# Nanobody mutations against RecX

The target is regulatory protein RecX.

Target sequence: MEDHQLSKSLQSIGKSCFVKNFELFSDAAISDLDAMQFLMDDQGYEQTGARTRVREGRRIIESGRAKDALKIIADARLEDSTLADKAYRLSL

Starting nanobody, numbered sequentially rather than by an antibody scheme: QVQLQESGGGLVQAGGSLRLSCAASGNTSSIGLMGWYRQAPGKEREFVAGILGDGTLYADSVKGRFTISRDNAKNTVYLQMNSLKPEDTAVYYCAARLEGSVGYYWGQGTQVTVSS

Computed backbone of the complex, before any changes:
Amino acid sequence: MEDHQLSKSLQSIGKSCFVKNFELFSDAAISDLDAMQFLMDDQGYEQTGARTRVREGRRIIESGRAKDALKIIADARLEDSTLADKAYRLSL
Amino acid sequence: QVQLQESGGGLVQAGGSLRLSCAASGNTSSIGLMGWYRQAPGKEREFVAGILGDGTLYADSVKGRFTISRDNAKNTVYLQMNSLKPEDTAVYYCAARLEGSVGYYWGQGTQVTVSS
């Protein structure tokens, strides 16, 4: 995955969504459909938006670019301090 | 480190109910995802139900029949299994993943057998 593809995927999923749901995206035993349903039920996403976020979040991880994405998010210093701290821990 | 202790498995007739418990001890304050996986003979381990943050998620095959819950005071997660089917027969594993970690902590598993 090239750097411009990584940036595009992060825009599609959103920095907060990637960090908040990292455990969900990185667990291959959780199906895409179940992960989508969680995003819809727990976080209020529409079906199309949830599908895109699961696909893009998993693509970043499966391409081996998760650490690079997390460093970008940590450097952005999200306003939610809990998510900012999580991004930093995951980027280490 | 986190240690997980499962209990509540057994033999039950189809249509019956069981309640599994998983008590967590050790460094439990950073648990991110905690839940249940199962493995039937000759099959891959599959996700059943989990708690992530304040949200719950379920595999489609158990939705409406199983309920996951947590008692934070006891660091214990429960799986209430209703309307059990022979297809639910498996070893059920409790699992916990620390926030900021790639690895899972696993319980030893508890056998659930549903007879027709």

All structures and binding outcomes here are predictions, with no experimental measurements behind them.

## Leucine 57 to isoleucine

Q: What does changing leucine 57 to isoleucine in the binder's CDR2 loop do?

A: Computed binding goes up, and this variant becomes the parent sequence. Both side chains rest against the target's Ile30 and Phe38. Isoleucine branches nearer the backbone and may fit this hydrophobic patch better, though the unchanged contacts do not establish why.

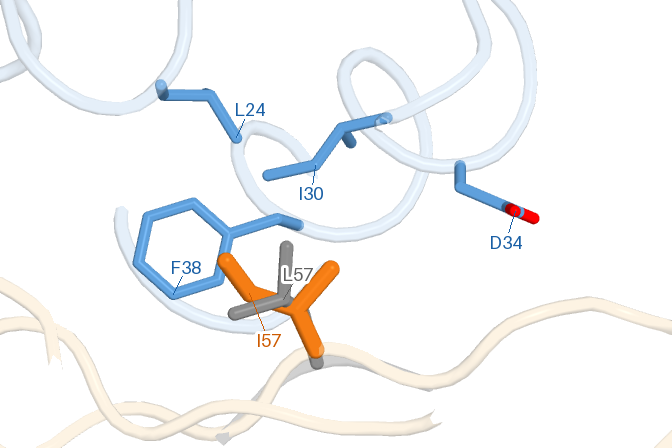
Leucine 57 to isoleucine near target Ile30 and Phe38, with the old side chain gray, the new one orange and target residues blue. Dashes in these pictures mark polar contacts in a single prediction; the text goes by what most predictions agree on, which may be fewer bonds.

## Arginine 97 to histidine

Q: How does arginine 97 to histidine fare in CDR3?

A: It ranks lower than the parent sequence. His97 still touches target Glu23 but lacks arginine's hydrogen bond to target Ser26, probably because it is shorter. Binder Tyr104 gains packing against target Asp27, apparently without making up the difference.

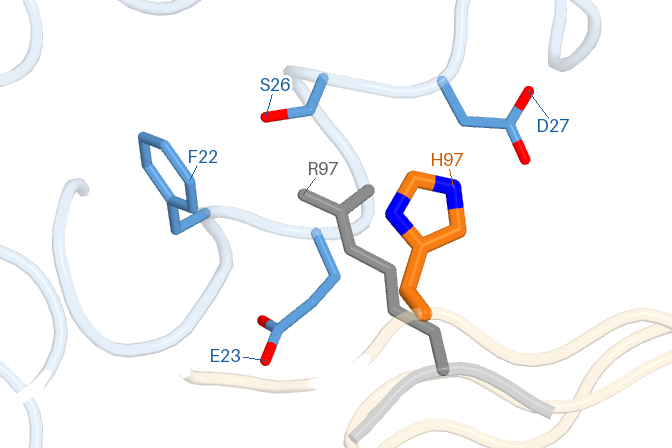
Arginine 97 to histidine near target Glu23, Ser26 and Asp27.

## Glycine 55 to alanine, arginine 97 to asparagine

Q: What follows from pairing glycine 55 to alanine in CDR2 with arginine 97 to asparagine?

A: Computed binding goes down sharply. Ala55 sits more fully against target Phe38, but Asn97 loses the bond to target Ser26 and only grazes Glu23. Binder Leu52, Ile57 and Glu99 each lose a packing contact, while Leu33 and Lys63 gain contacts. Neither mutation can be blamed alone.

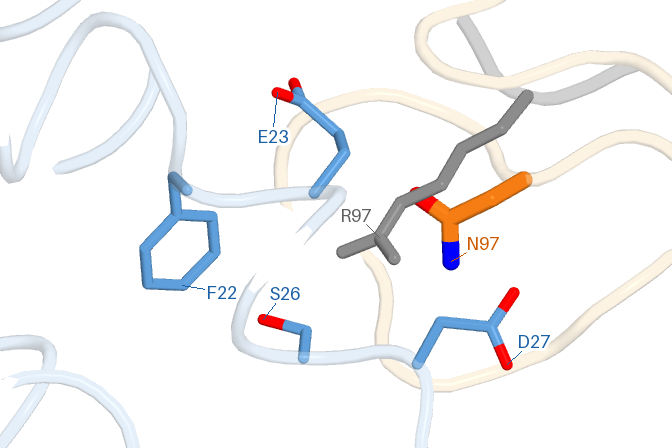
Arginine 97 to asparagine near target Glu23, Ser26 and Asp27.

## Leucine 33 to phenylalanine, glutamate 99 to aspartate

Q: What about leucine 33 to phenylalanine in CDR1, with glutamate 99 to aspartate in CDR3?

A: The pair scores far below the parent sequence. Leu33's contact with target Glu23 disappears, as do Glu99's salt bridges to target Lys86 and Arg89. The binder shifts, and neither new residue holds a steady contact. Extra bulk at 33, shorter reach at 99 or both could be responsible.

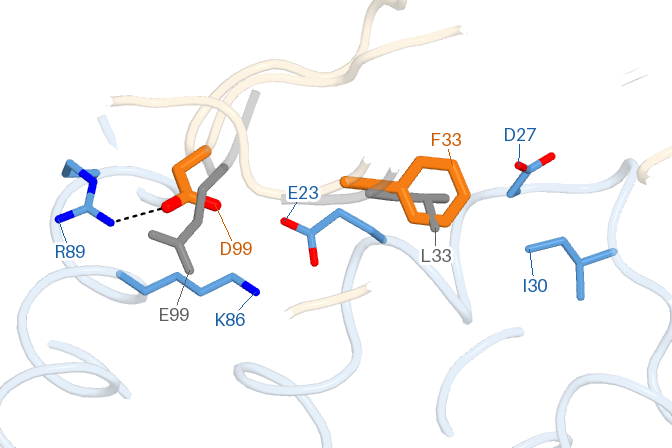
Leucine 33 to phenylalanine and glutamate 99 to aspartate, with target Glu23, Lys86 and Arg89.

## Isoleucine 57 to asparagine

Q: Where does isoleucine 57 to asparagine rank?

A: Far lower, and the binder cannot be placed reliably. Asparagine is similar in size but polar, so it probably makes a poor partner for the target's Ile30 and Phe38.

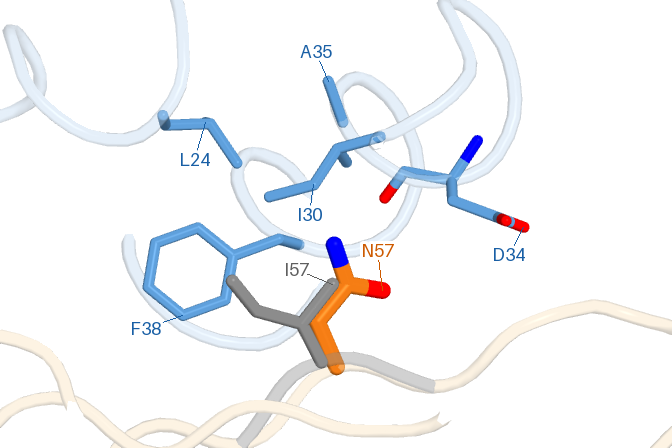
Isoleucine 57 to asparagine, overlaid on the parent pose near target Ile30 and Phe38.

## Leucine 52 to alanine

Q: What happens on changing leucine 52 to alanine in CDR2?

A: Computed binding drops steeply, with no dependable model of the complex. Leucine lies against the target's Glu23 and Phe38, and alanine's lone methyl group is likely too small to span them.

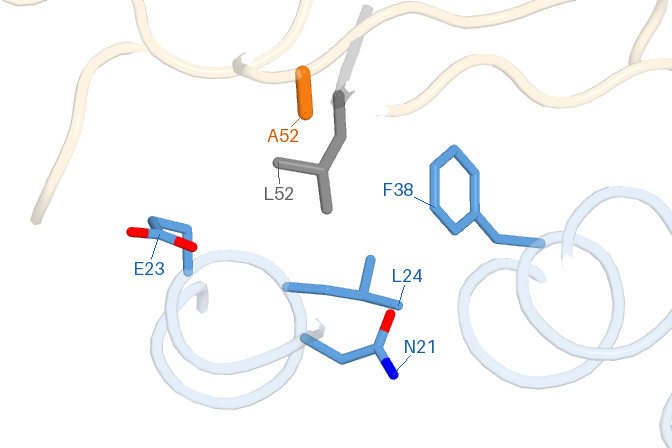
Leucine 52 to alanine near target Glu23 and Phe38.

## Isoleucine 57 to glutamate

Q: How does isoleucine 57 to glutamate compare?

A: It scores far below the parent sequence, and its position on the target is uncertain. Burying a charge against target Ile30 and Phe38 is probably costly, and the target's nearby Asp34 may repel it.

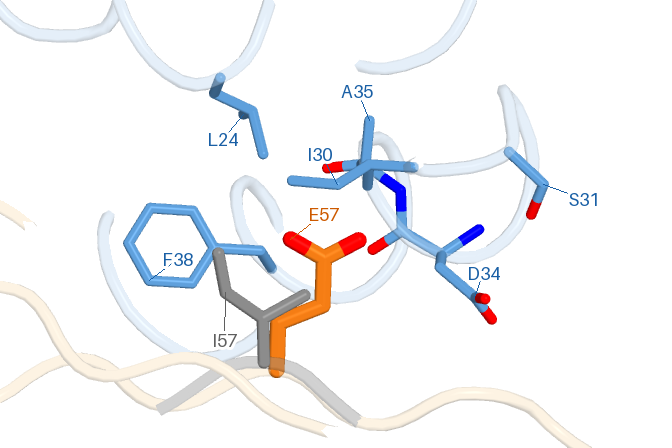
Isoleucine 57 to glutamate, overlaid on the parent pose near target Ile30, Asp34 and Phe38.

## Leucine 33 to arginine

Q: What is the effect of leucine 33 to arginine?

A: The variant ranks much lower and has no trustworthy bound arrangement. Leu33 touches target Glu23, so a positive charge might seem attractive, but arginine may be too long or too polar for the space.

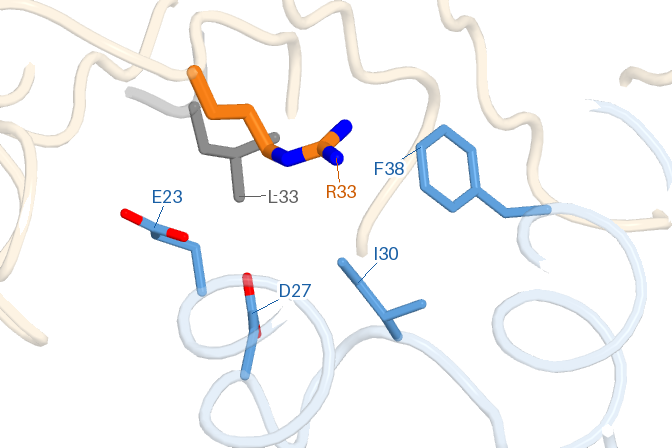
Leucine 33 to arginine, overlaid on the parent pose near target Glu23 and Asp27.

## Alanine 59 to proline

Q: Which way does alanine 59 to proline in CDR2 move computed binding?

A: It goes down. Either residue only brushes target Asp34, but binder Leu52 loses contact with target Glu23, and binder Glu99 loses its salt bridge to target Lys86. Proline's rigid backbone may disturb how the loops sit.

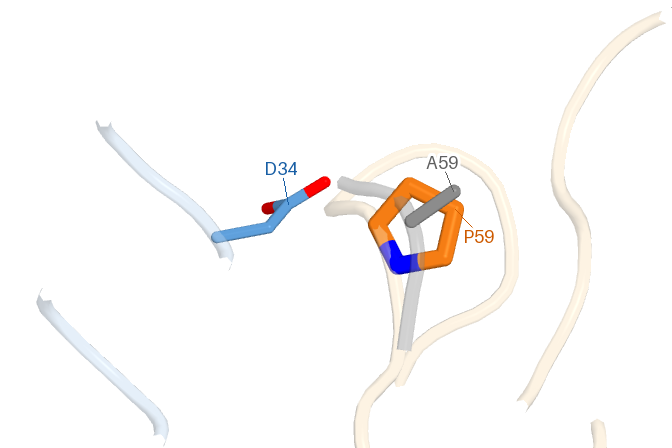
Alanine 59 to proline near target Asp34.

## Leucine 52 to phenylalanine

Q: How does leucine 52 to phenylalanine score?

A: Below the parent sequence. The ring keeps leucine's contacts with target Glu23 and Phe38 and also reaches Asn21 and Leu24. The contacts do not explain the decline, though the ring may crowd the site.

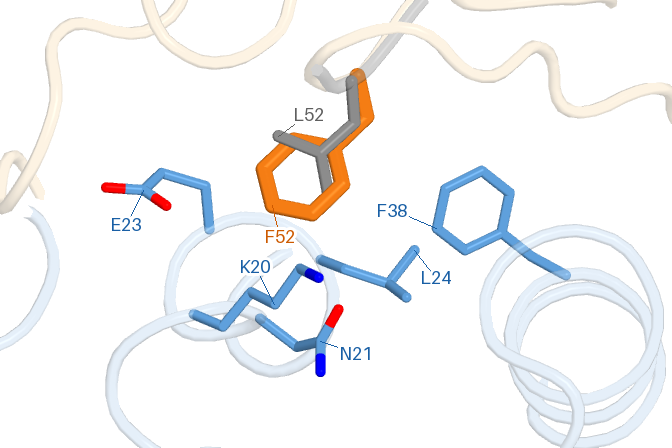
Leucine 52 to phenylalanine among target Asn21, Glu23, Leu24 and Phe38.

## Leucine 52 to lysine

Q: What does leucine 52 to lysine bring?

A: Computed binding goes far down, and no convincing complex emerges. Lysine could in principle pair with target Glu23, but leucine's branched, nonpolar surface against target Phe38 seems to matter more.

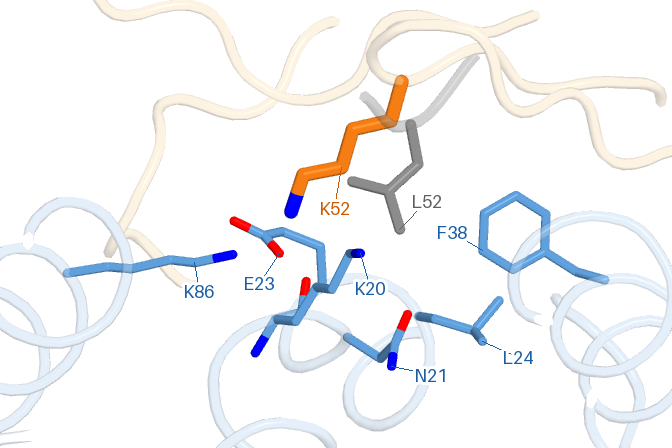
Leucine 52 to lysine, overlaid on the parent pose near target Lys20, Glu23 and Phe38.

## Leucine 52 to histidine

Q: And leucine 52 to histidine?

A: This variant ranks far lower, with its placement unresolved. Since phenylalanine costs less here, histidine's polarity is a plausible problem beside target Phe38.

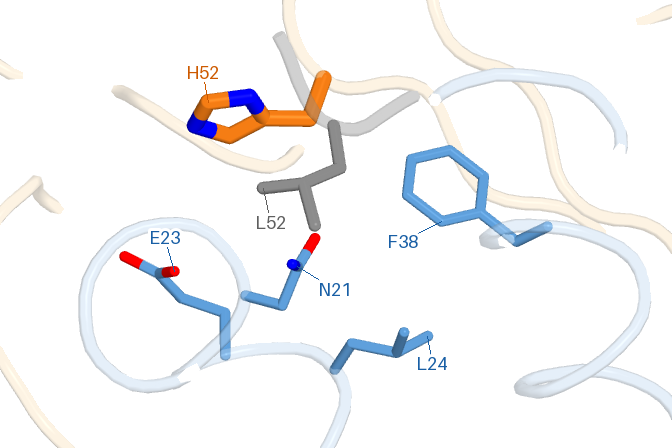
Leucine 52 to histidine, overlaid on the parent pose near target Glu23 and Phe38.

## Glycine 100 to serine

Q: How does the binder respond to glycine 100 to serine in CDR3?

A: It scores above the parent sequence, so Ser100 is carried forward with Ile57. Like glycine, serine only skims target Arg89 and Leu90. Binder Val102 now settles against target Phe22, while Glu99 loses its salt bridge to target Lys86. Serine may act indirectly, by restricting the loop's shape.

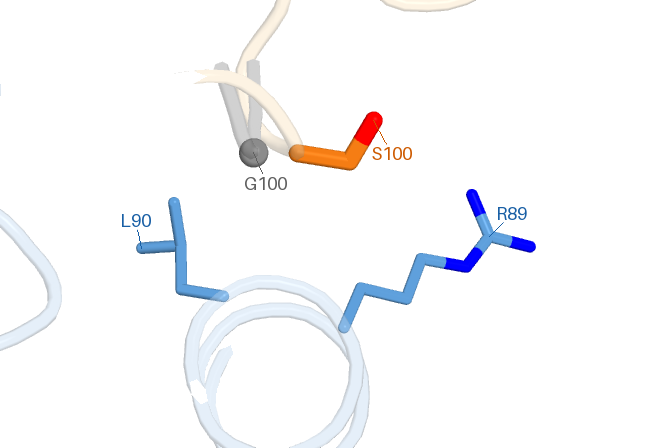
Glycine 100 to serine near target Arg89 and Leu90.

## Isoleucine 57 to asparagine, with Ser100 present

Q: What does isoleucine 57 to asparagine do in the new parent sequence?

A: Computed binding again falls steeply, leaving no reliable pose. Ser100 apparently cannot offset the loss of a hydrophobic partner for target Ile30 and Phe38.

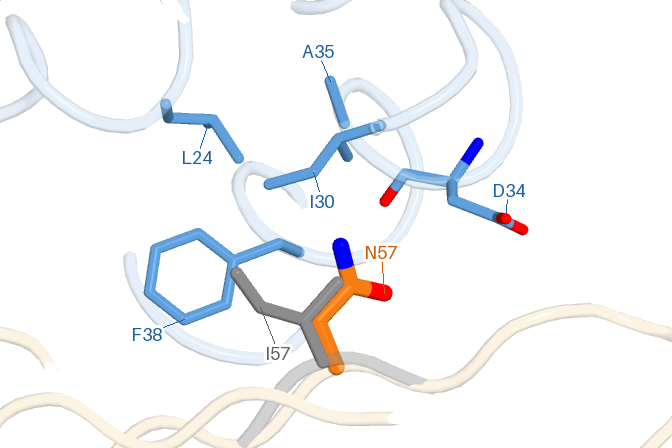
Isoleucine 57 to asparagine, overlaid on the updated parent pose near target Ile30 and Phe38.

## Serine 100 to arginine

Q: Where does serine 100 to arginine land?

A: It scores far below the parent sequence. Arg100 presses against target Arg89, which serine hardly reaches. Bringing two positive charges together may account for the drop.

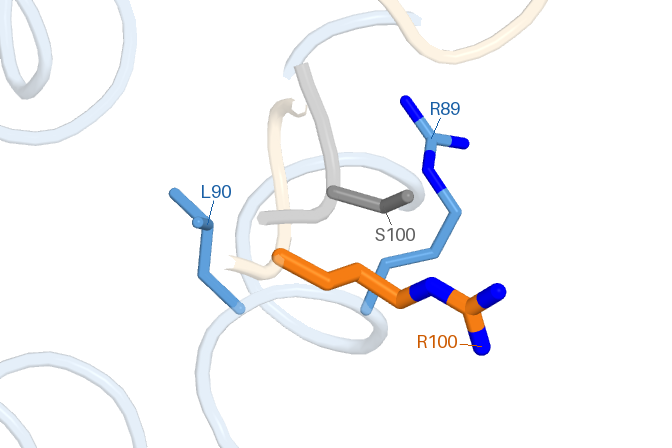
Serine 100 to arginine near target Arg89 and Leu90.

## Methionine 34 to isoleucine

Q: What comes of methionine 34 to isoleucine in the binder's CDR1?

A: The variant ranks higher, and Ile34 joins the parent sequence. Neither residue touches the target consistently, so contacts offer no explanation. A change in the nanobody's internal packing is one possibility.

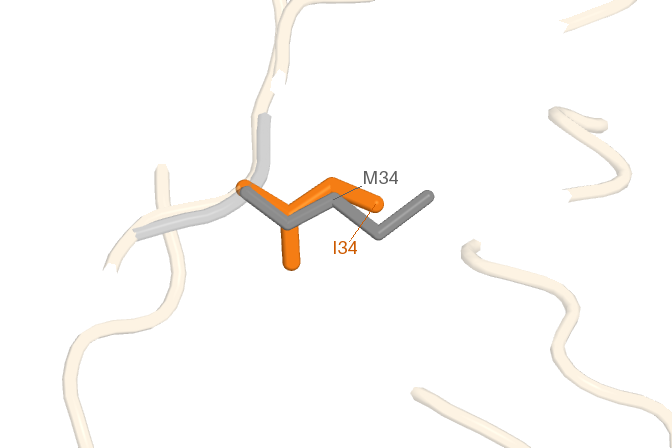
Methionine 34 to isoleucine, with no target residue close enough to draw.

## Glutamate 99 to tryptophan, tyrosine 104 to arginine

Q: How do glutamate 99 to tryptophan and tyrosine 104 to arginine fare together in CDR3?

A: Computed binding goes up, and both are kept. In the parent sequence, Glu99 now makes only glancing contacts, whereas Trp99 lies against target Lys86 and Arg89, whose long, positive side chains can suit an aromatic ring. Arg104 replaces tyrosine's hydrogen bond to target Asp27 with a salt bridge. Binder Arg97 moves its hydrogen bond to the backbone of target Ser26 and nestles against Ser26 and Asp27. Each mutation's share is unknown.

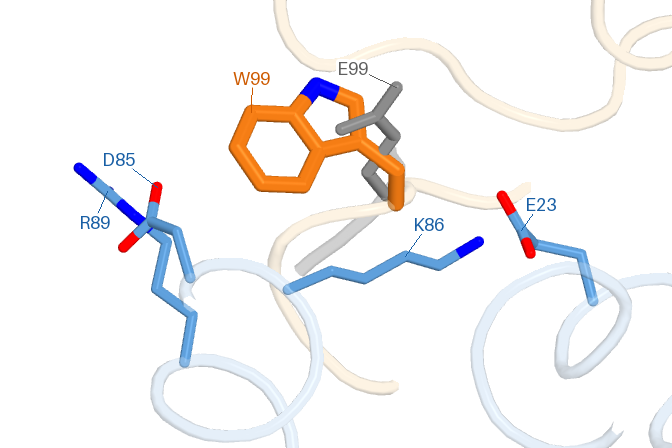
Glutamate 99 to tryptophan near target Lys86 and Arg89.

## The resulting design

The best design ranks far higher than the start and carries Ile34, Ile57, Trp99, Ser100 and Arg104. Its interface is predicted with confidence.

Final sequence: QVQLQESGGGLVQAGGSLRLSCAASGNTSSIGLIGWYRQAPGKEREFVAGILGDGTIYADSVKGRFTISRDNAKNTVYLQMNSLKPEDTAVYYCAARLWSSVGRYWGQGTQVTVSS

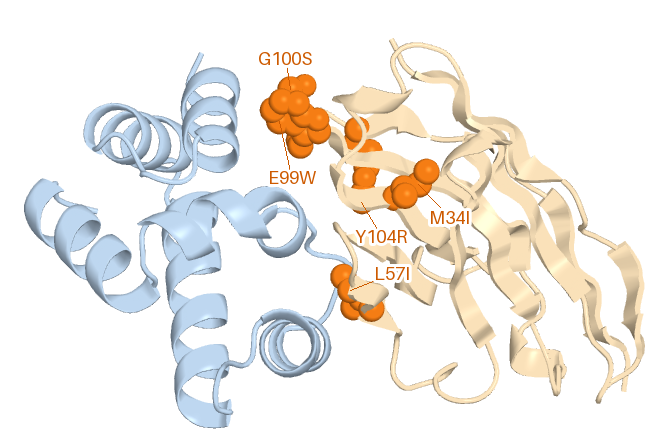
The final complex, with the target pale blue, the binder pale orange and side chains that differ from the start as orange spheres.

## What RecX wants from a binder

The predictions favor branched, hydrophobic side chains around the target's Phe38: binder Leu52, which also meets Glu23, and Ile57, which also meets Ile30. The binder's framework adds Phe47 against target Ala29 and Ile30, and Tyr37 hydrogen-bonded to target Asp27, though neither is varied here.

Along the target's Glu23, Ser26 and Asp27, they favor binder Leu33 and the long reach of Arg97. Both Arg97 and Arg104 form salt bridges with Asp27 in the final model. Binder Trp99 covers target Lys86 and Arg89, but it and Arg104 are supported only as a pair. Ser100 and Ile34 are favored despite little or no direct contact, and Val102 supplies packing against target Phe22.

The predictions disfavor polar or charged residues at binder positions 52 and 57, alanine or phenylalanine at 52, shorter side chains at 97, proline at 59, and arginine at 33 or 100. Neither extra contact nor a nearby opposite charge guarantees better computed binding.